# Designing a minibinder against a RelE/ParE family toxin

The target is a type II toxin-antitoxin system RelE/ParE family toxin from Actinomycetes: MTERARIHRQWRWWSAPKTGRRIAREEFEALPLHGRAALAEAIHRWTKGQALPHEVKALADSGGLFELRVQVGHDPFRAVFFKDTTVHSVCVLAVYMNQQKLPKADKDLAIRRMRQWKGAGR

The starting design is a 63-residue minibinder: MSEEEELIDQIKLLYYRILGKLHKLMTSERFKRMSRRTRRFYRRVRRILRKEYYKFKKKNKGR

Co-folded model of the target and the binder:
């Protein structure tokens, strides 16, 4: 397998452990079209190893979470994810923000979801 | 997560990207300056893409 194939990270949506329900996808799909479109473009770039400058930022004190960051006009959107394997990224949260900084409650939720995913062996 | 489920998710993301680009075009100042015939064409394209996405979602319900 070539090095380029290992850079192209497949995007997965976090699933609740008991039900398999893809809650993060539901959060993403509830976003307005302009947010979904902008994040989908950023996701596409990320999976190709071609994220734009400032598009991806490590989330401090999270144990491995990153923010995929987009802005459309005055509307900031975030997809919070972690690198689960060399070929997969798992999105644990998608939000439409009314402020520039991710709220603590959303950060804590994202951390809990990441831990649940890792604890379930998935 | 099966390979089929991953492919379905990728196709959904592609639809959002295409619909988003179309939306951006159709709300632009450039679009306002296009002919009535051209604007009608883009509205038809949007209708077709929305219909195909709905059919795709229905076929893959629960995935």
């Amino acid at each position: 397998m070539t090095e380029r194939a290992r850079i192209h990270r497949q995007w997965r949506w976090w699933s609740a452990p008991k039900t398999g329900r893809r809650i993060a996808r539901e959060e993403f799909e509830a976003l307005p079209l302009h947010g979904r479109a902008a994040l989908a473009e950023a996701i596409h770039r990320w999976t190709k190893g071609q994220a734009l400058p400032h598009e991806v930022k490590a989330l401090a004190d999270s144990g491995g979470l990153f923010e995929l960051r987009v802005q459309v006009g005055h509307d900031p959107f975030r997809a919070v994810f972690f690198k689960d394997t060399t070929v997969h990224s798992v999105c644990v949260l998608a939000v439409y923000m009314n402020q520039q900084k991710l709220p603590k409650a959303d950060k804590d939720l994202a951390i809990r979801r990441m831990r649940q995913w890792k604890g379930a062996g998935r | 997560m099966s390979e089929e489920e991953e492919l379905i998710d990728q196709i959904k993301l592609l639809y959002y990207r295409i619909l988003g680009k179309l939306h951006k075009l159709m709300t632009s100042e450039r679009f306002k300056r296009m002919s009535r015939r051209t604007r009608r064409f883009y509205r038809r394209v949007r209708r077709i893409l929305r219909k195909e996405y709905y059919k795709f979602k229905k076929k893959n319900k629960g995935r």

The binder's first helix lies against a largely helical site on the target. Its nonpolar residues include Phe28, Leu33, Ala37, Ala40 and Ile43, and its polar ones Arg22, Arg25, Glu29, Arg36, Glu41 and His44. Neighboring strands contribute Gln10, Trp11, Trp13 and His88.

All structures and binding outcomes here are computed, and none was measured in a laboratory. Each round changes the incumbent, the best design so far, and is judged against it.

## The middle of the first helix

Round 1 makes the change Y16Q, which is predicted to destabilize the complex. The binder's Tyr16 packs against target Phe28, Glu29 and Arg36 and hydrogen-bonds to Glu29. Glutamine holds no lasting contact, and the binder settles in a different pose. A flexible polar side chain probably cannot replace the ring's packing surface.

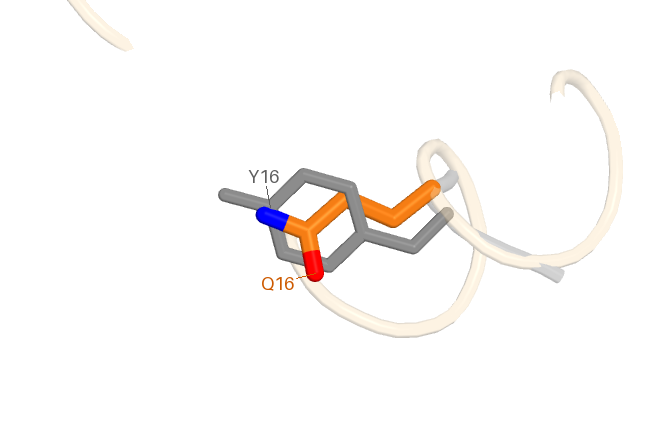
Y16Q, with the old binder laid onto the new pose, the old side chain gray and the new one orange; target residues, blue in these close-ups, are too distant to be drawn here. Each close-up shows one of several predicted models, with close polar atoms joined by dashes; some don't hold up in repeat predictions, and the text doesn't count them.

Round 2 combines E6I and R17F, and predicted affinity decreases sharply. The binder's Glu6 forms a salt bridge with target Arg12. Its Arg17 lies against target Ala40, Glu41 and His44, pairing with the glutamate and hydrogen-bonding to the histidine. Neither replacement can make such polar bonds, and no reliable pose emerges. Either loss could be responsible.

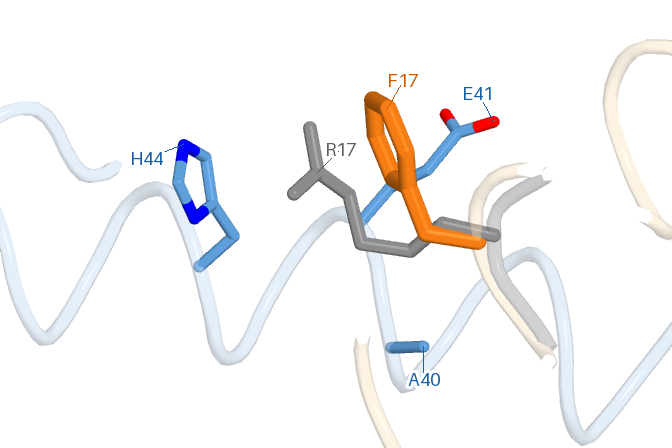
R17F beside target Ala40, Glu41 and His44.

In round 3, R17K alone is predicted to be very damaging. Lysine keeps the positive charge, yet the binder can no longer be placed with confidence. This suggests that target Glu41 and His44 need arginine's longer reach and flat guanidinium group, which can donate hydrogen bonds in several directions.

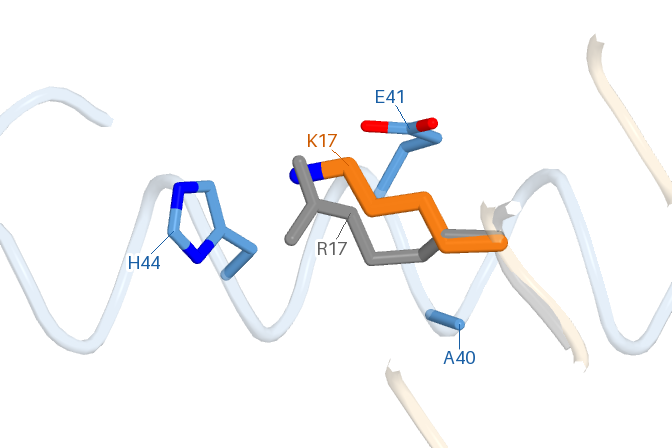
R17K laid onto the earlier design's pose, with target Ala40, Glu41 and His44.

## The edge near target Leu33

Round 4 tries L19A, and the modelled interaction gets stronger. The binder's residue 19 only grazes target Leu33, whether it is leucine or alanine, so the contacts do not explain the gain. Alanine suits helices, and a small side chain may fit this edge more easily. The variant becomes the incumbent.

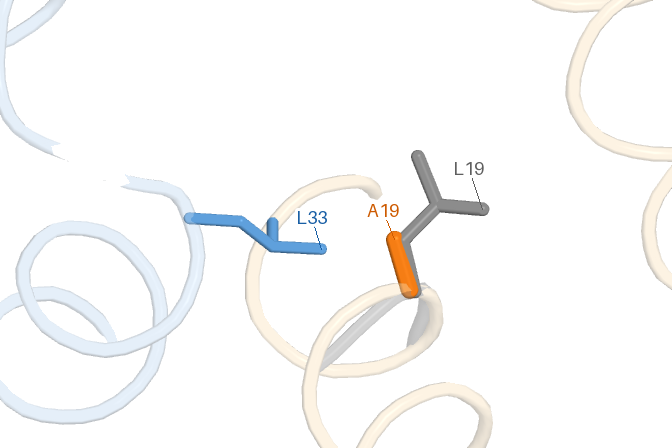
L19A next to target Leu33.

Round 5 adds Q10K and H23E, which are predicted to be advantageous. The binder's position 10 has no persistent partner before or after. Its Glu23 rests on target Leu33 as the histidine did, and its Ala19 now packs there too. A closer fit at this edge may help, though neither change can be credited separately. Both are carried forward.

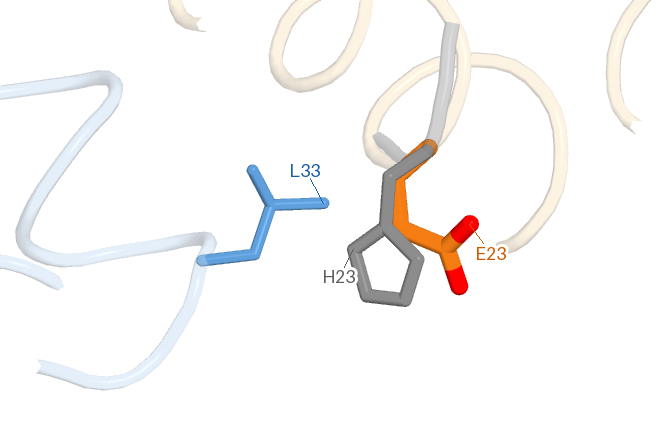
H23E next to target Leu33.

## The nonpolar patch and its charged borders

With L13A in round 6, the predicted effect is strongly negative. The binder's Leu13 sits on the patch formed by target Phe28, Ala40 and Ile43, and the alanine variant has no dependable pose. A methyl group is probably too small to cover this hydrophobic surface.

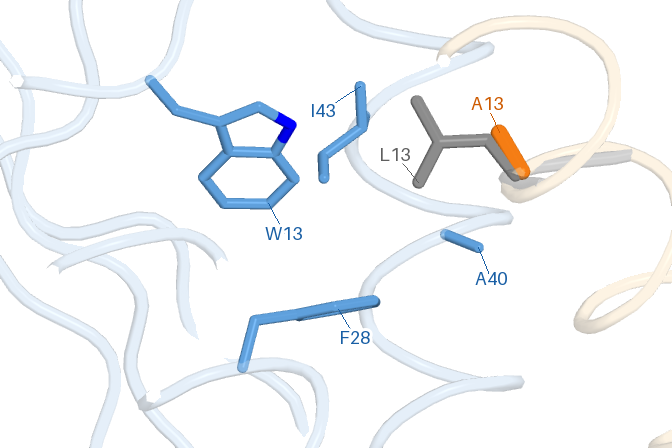
L13A laid onto the earlier design's pose, with target Trp13, Phe28, Ala40 and Ile43.

Round 7 tests D9E, and predicted affinity decreases. The binder's Asp9 forms salt bridges with target Arg22 and Arg25. The longer glutamate keeps the Arg25 bridge, packs against target Arg25 and Trp13, and hydrogen-bonds to Trp13. However, it gives up Arg22, and the binder's Leu13 loses touch with target Ala40. The extra length may disturb how the helix sits, so added contacts need not mean a better fit.

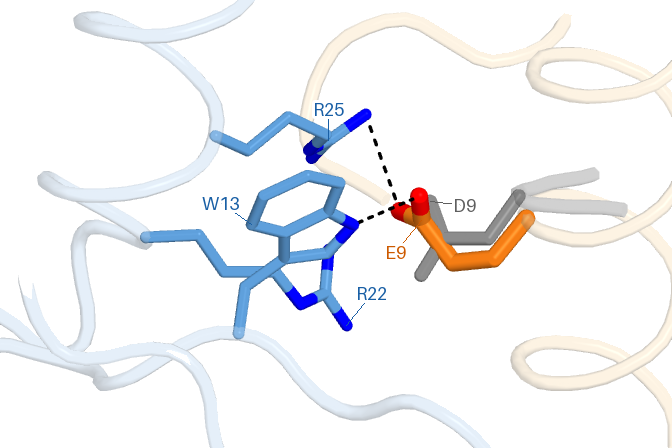
D9E among target Trp13, Arg22 and Arg25.

Round 8 pairs R17Q with K21E, and the modelled interaction gets much weaker. The binder's Arg17 and Lys21 both form salt bridges with target Glu41. Neutralizing one and reversing the other probably turns attraction into repulsion, and no trustworthy pose remains.

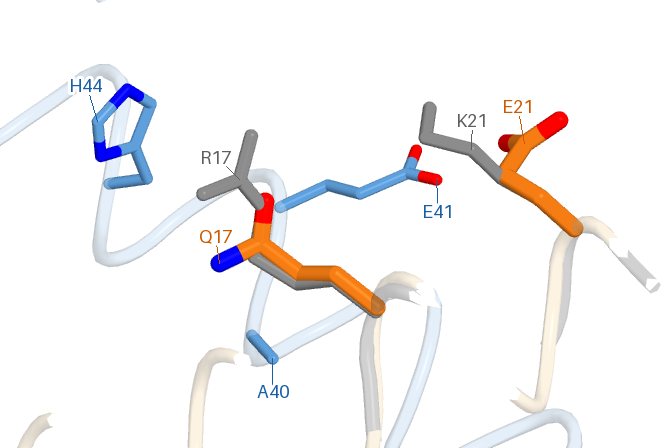
R17Q and K21E near target Ala40, Glu41 and His44.

In round 9, E5W with D9E is predicted to destabilize the complex severely. The binder's Glu5 only brushes target Arg22, whereas tryptophan packs against target Arg12 and Arg22. The binder's Glu9 keeps both arginine bridges and bonds to target Trp13, and its Glu6 bonds to target Gln10. Farther along, its Ala19 leaves target Leu33. Since D9E alone costs less, the bulky tryptophan probably adds to the harm, perhaps by shifting the helix.

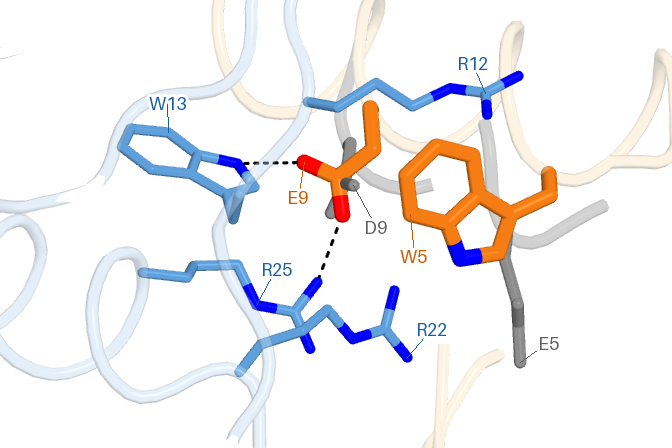
D9E and E5W with target Arg12, Trp13, Arg22 and Arg25.

## Along the first helix and at the binder's tail

Round 10 introduces Y16V, which is predicted to be tolerated, with no clear gain or loss. The binder's Tyr16 packs on target Phe28 and Arg36 and bonds to Glu29. Valine instead packs on target Arg36, Ala37 and Ala40, while the binder's Leu13 loses its Ala40 contact. Set beside Y16Q, this suggests that nonpolar packing matters more here than the hydrogen bond. The incumbent keeps its tyrosine.

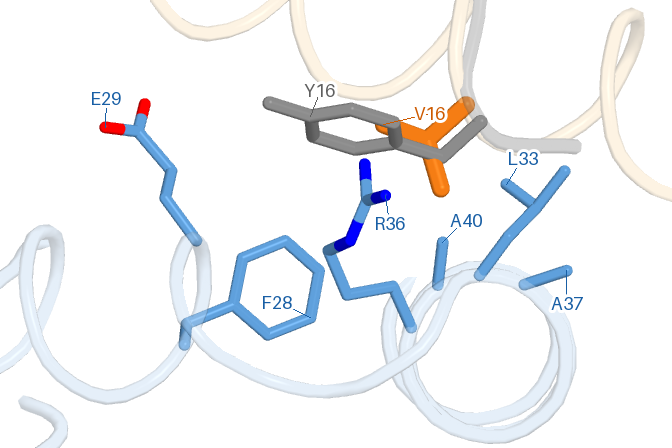
Y16V with target Phe28, Glu29, Leu33, Arg36, Ala37 and Ala40.

Round 11 brings E5D and R63K, and predicted affinity is essentially unchanged. The binder's Asp5 gains a salt bridge with target Arg22, without evident benefit. Its terminal residue 63 hydrogen-bonds to target Arg25 through the backbone, which lysine does as well as arginine. Neither change is kept.

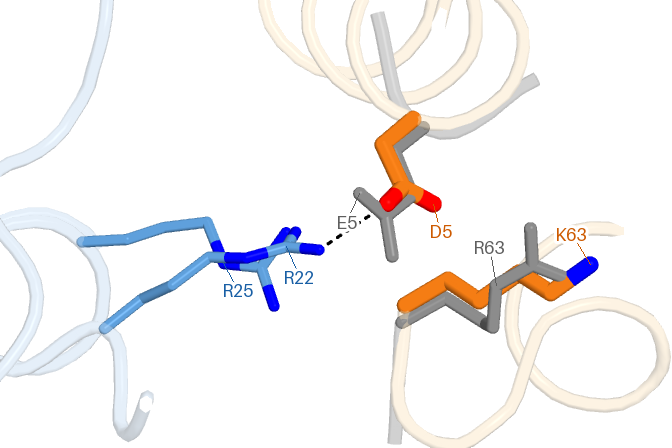
R63K and E5D near target Arg22 and Arg25.

For E6H and Y16N in round 12, the predicted effect is heavily negative. Histidine removes the binder's acidic partner for target Arg12, and asparagine puts a short polar group where the ring met target Phe28 and Arg36. The pose becomes uncertain. This agrees with Y16Q, although the histidine may contribute.

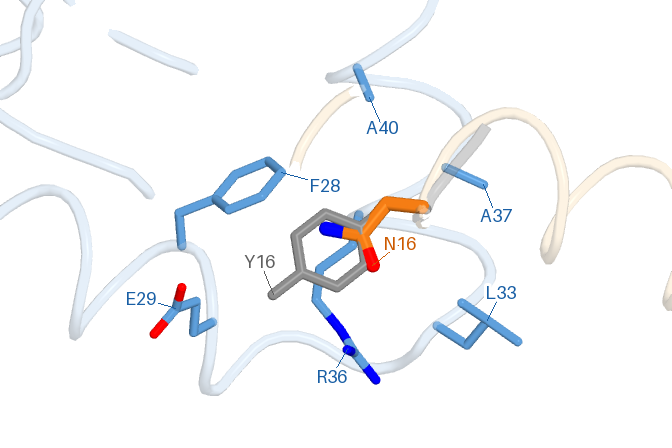
Y16N laid onto the earlier design's pose, with target Phe28, Glu29, Leu33, Arg36, Ala37 and Ala40.

Round 13 makes E6Q and L13I, and the modelled interaction weakens greatly. The binder's Gln6 trades the salt bridge with target Arg12 for a hydrogen bond to target Gln10. Its Ile13 only skims target Trp13, Phe28, Ala40 and Ile43, and its Ala19 slips off target Leu33. Isoleucine branches nearer the backbone than leucine and may fill the patch poorly, but the lost charge is also a possible cause.

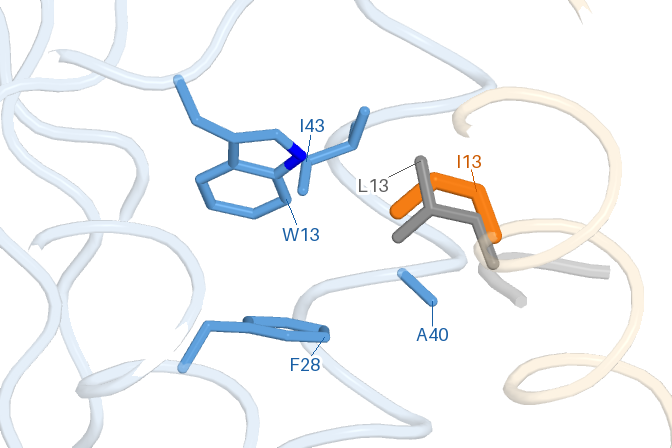
L13I with target Trp13, Phe28, Ala40 and Ile43.

## Around target Glu41

Round 14 swaps the basic residues with R17K and K21R, which is predicted to be highly damaging. The binder's Arg21 maintains the bridge to target Glu41. Its Lys17 still lies against target Ala40 and Glu41 but loses the salt bridge and all contact with target His44. The binder's Ala19 also stops packing on target Leu33. An arginine one turn away apparently cannot stand in for Arg17.

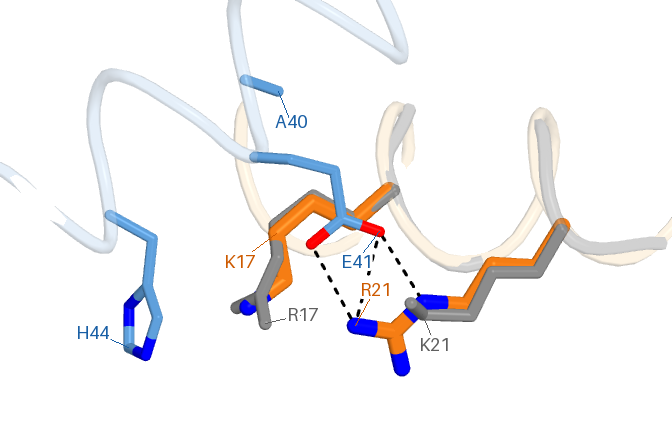
R17K and K21R with target Ala40, Glu41 and His44.

Round 15 couples Y16F with K21P, and predicted affinity falls steeply. No convincing pose is found. Phenylalanine keeps the ring but lacks the hydroxyl that bonds to target Glu29, while proline removes a bridge to target Glu41 and tends to break helices. Because valine is tolerated at position 16, proline is the likelier cause, though it is not tested alone.

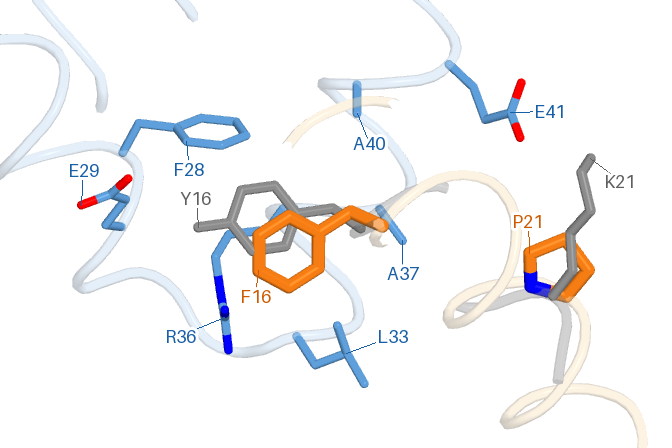
Y16F and K21P laid onto the earlier design's pose, with target residues including Phe28, Glu29, Arg36 and Glu41.

## Target Arg25 and its neighbors

Round 16 applies E4L and K12E, which are predicted to stabilize the complex. The binder's position 4 has no regular target contact either way. Its Lys12 pairs with target Glu29 but sits near the like charge of target Arg25. Glutamate reverses this arrangement, pairing with Arg25 and lying near Glu29.

The surroundings adjust too. The binder's Glu5 packs on target Arg22, and its Glu6 and Lys10 engage target Gln10. Its Asp9 releases target Arg25, its Tyr16 loses the bond to target Glu29, and its Ala19 no longer packs on target Leu33. The charge reversal is a plausible source of the gain, but Leu4 could also help. The variant becomes the incumbent.

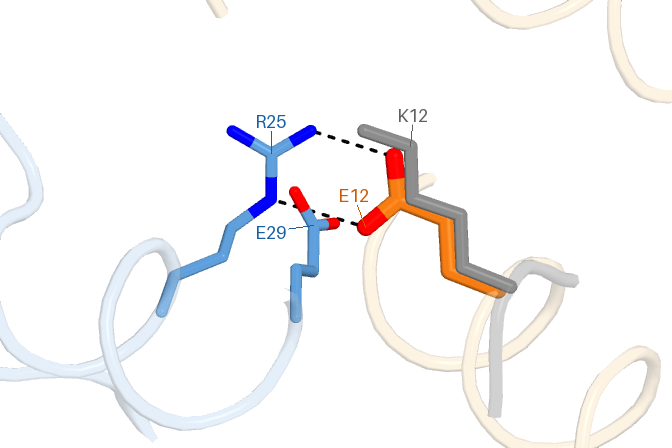
K12E with target Arg25 and Glu29.

In round 17, D9E and the reversion E12K have a negative predicted effect. The binder's Lys12 again faces the like charge of target Arg25. Its Glu9 bridges target Arg22 and Arg25 and bonds to Trp13, and its Tyr16 regains the bond to target Glu29. Meanwhile the binder's Glu5 stops packing on target Arg22, its Lys10 releases target Gln10, and its Leu13 leaves target Ala40. Since D9E is already unfavorable alone, this round cannot establish the value of Glu12.

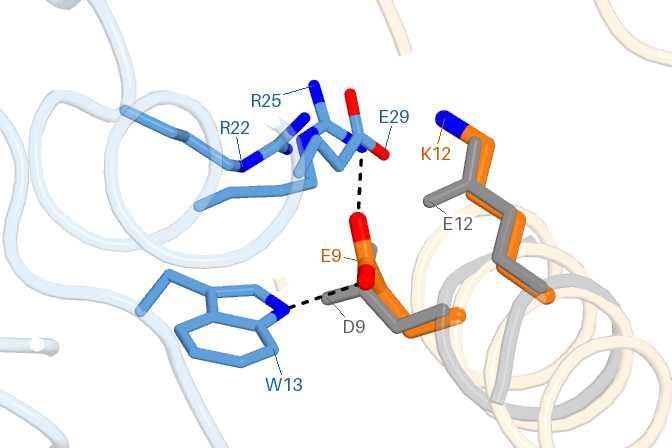
D9E and E12K with target Trp13, Arg22, Arg25 and Glu29.

Round 18 joins E5H to L13A, and the modelled interaction gets far weaker. The binder's Glu5 packs and pairs with target Arg22, and its Leu13 covers target Phe28, Ala40 and Ile43. With both replaced, the pose is unresolved. L13A alone had a similar effect, so little can be concluded about the histidine.

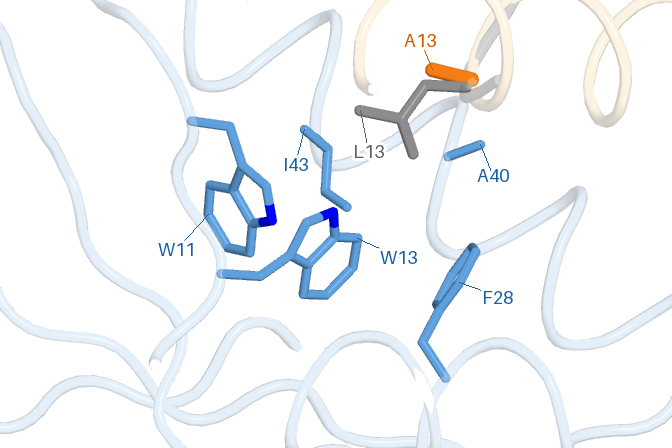
L13A laid onto the earlier design's pose, with target Trp11, Trp13, Phe28, Ala40 and Ile43.

## What the target wants

The best design comes from round 16 and carries E4L, Q10K, K12E, L19A and H23E: MSELEELIDKIELLYYRIAGKLEKLMTSERFKRMSRRTRRFYRRVRRILRKEYYKFKKKNKGR

Its predicted binding is far better than that of the starting design, and its interface is modelled with confidence.

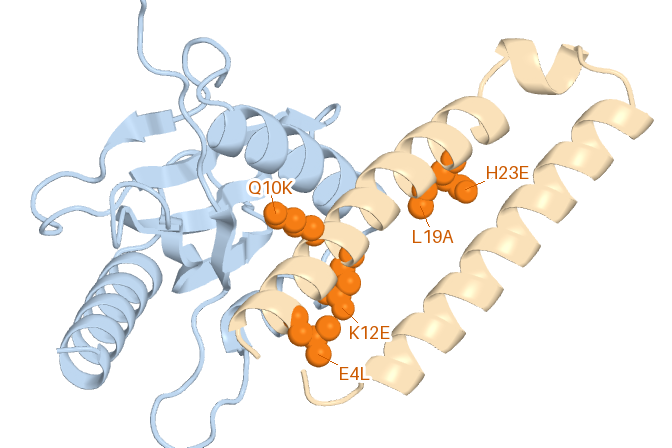
The final complex, with the target pale blue, the binder pale orange and the side chains that differ from the start as orange spheres.

The predictions favor a helix anchored by leucine at position 13, on target Phe28, Ala40 and Ile43, and by arginine at 17, against target Glu41 and His44. Position 16 appears to need nonpolar packing near target Arg36, which tyrosine or valine can supply. Near target Leu33, alanine is preferred to leucine at 19.

Around this core, the favored design matches the target's charges. The binder's Glu5 and Asp9 face target Arg22, its Glu12 faces Arg25, and its Lys21 faces Glu41. Its Glu6 and Lys10 meet target Gln10, and its Glu23 rests on target Leu33. Apart from Asp9, these residues are changed only alongside others, so their individual worth is less certain.

The predictions argue against shrinking Leu13, replacing Arg17 even with lysine, lengthening Asp9 or putting a polar amide at 16. On the weaker evidence of paired changes, they also discourage tryptophan at 5, loss of the acid at 6, isoleucine at 13, and glutamate or proline at 21.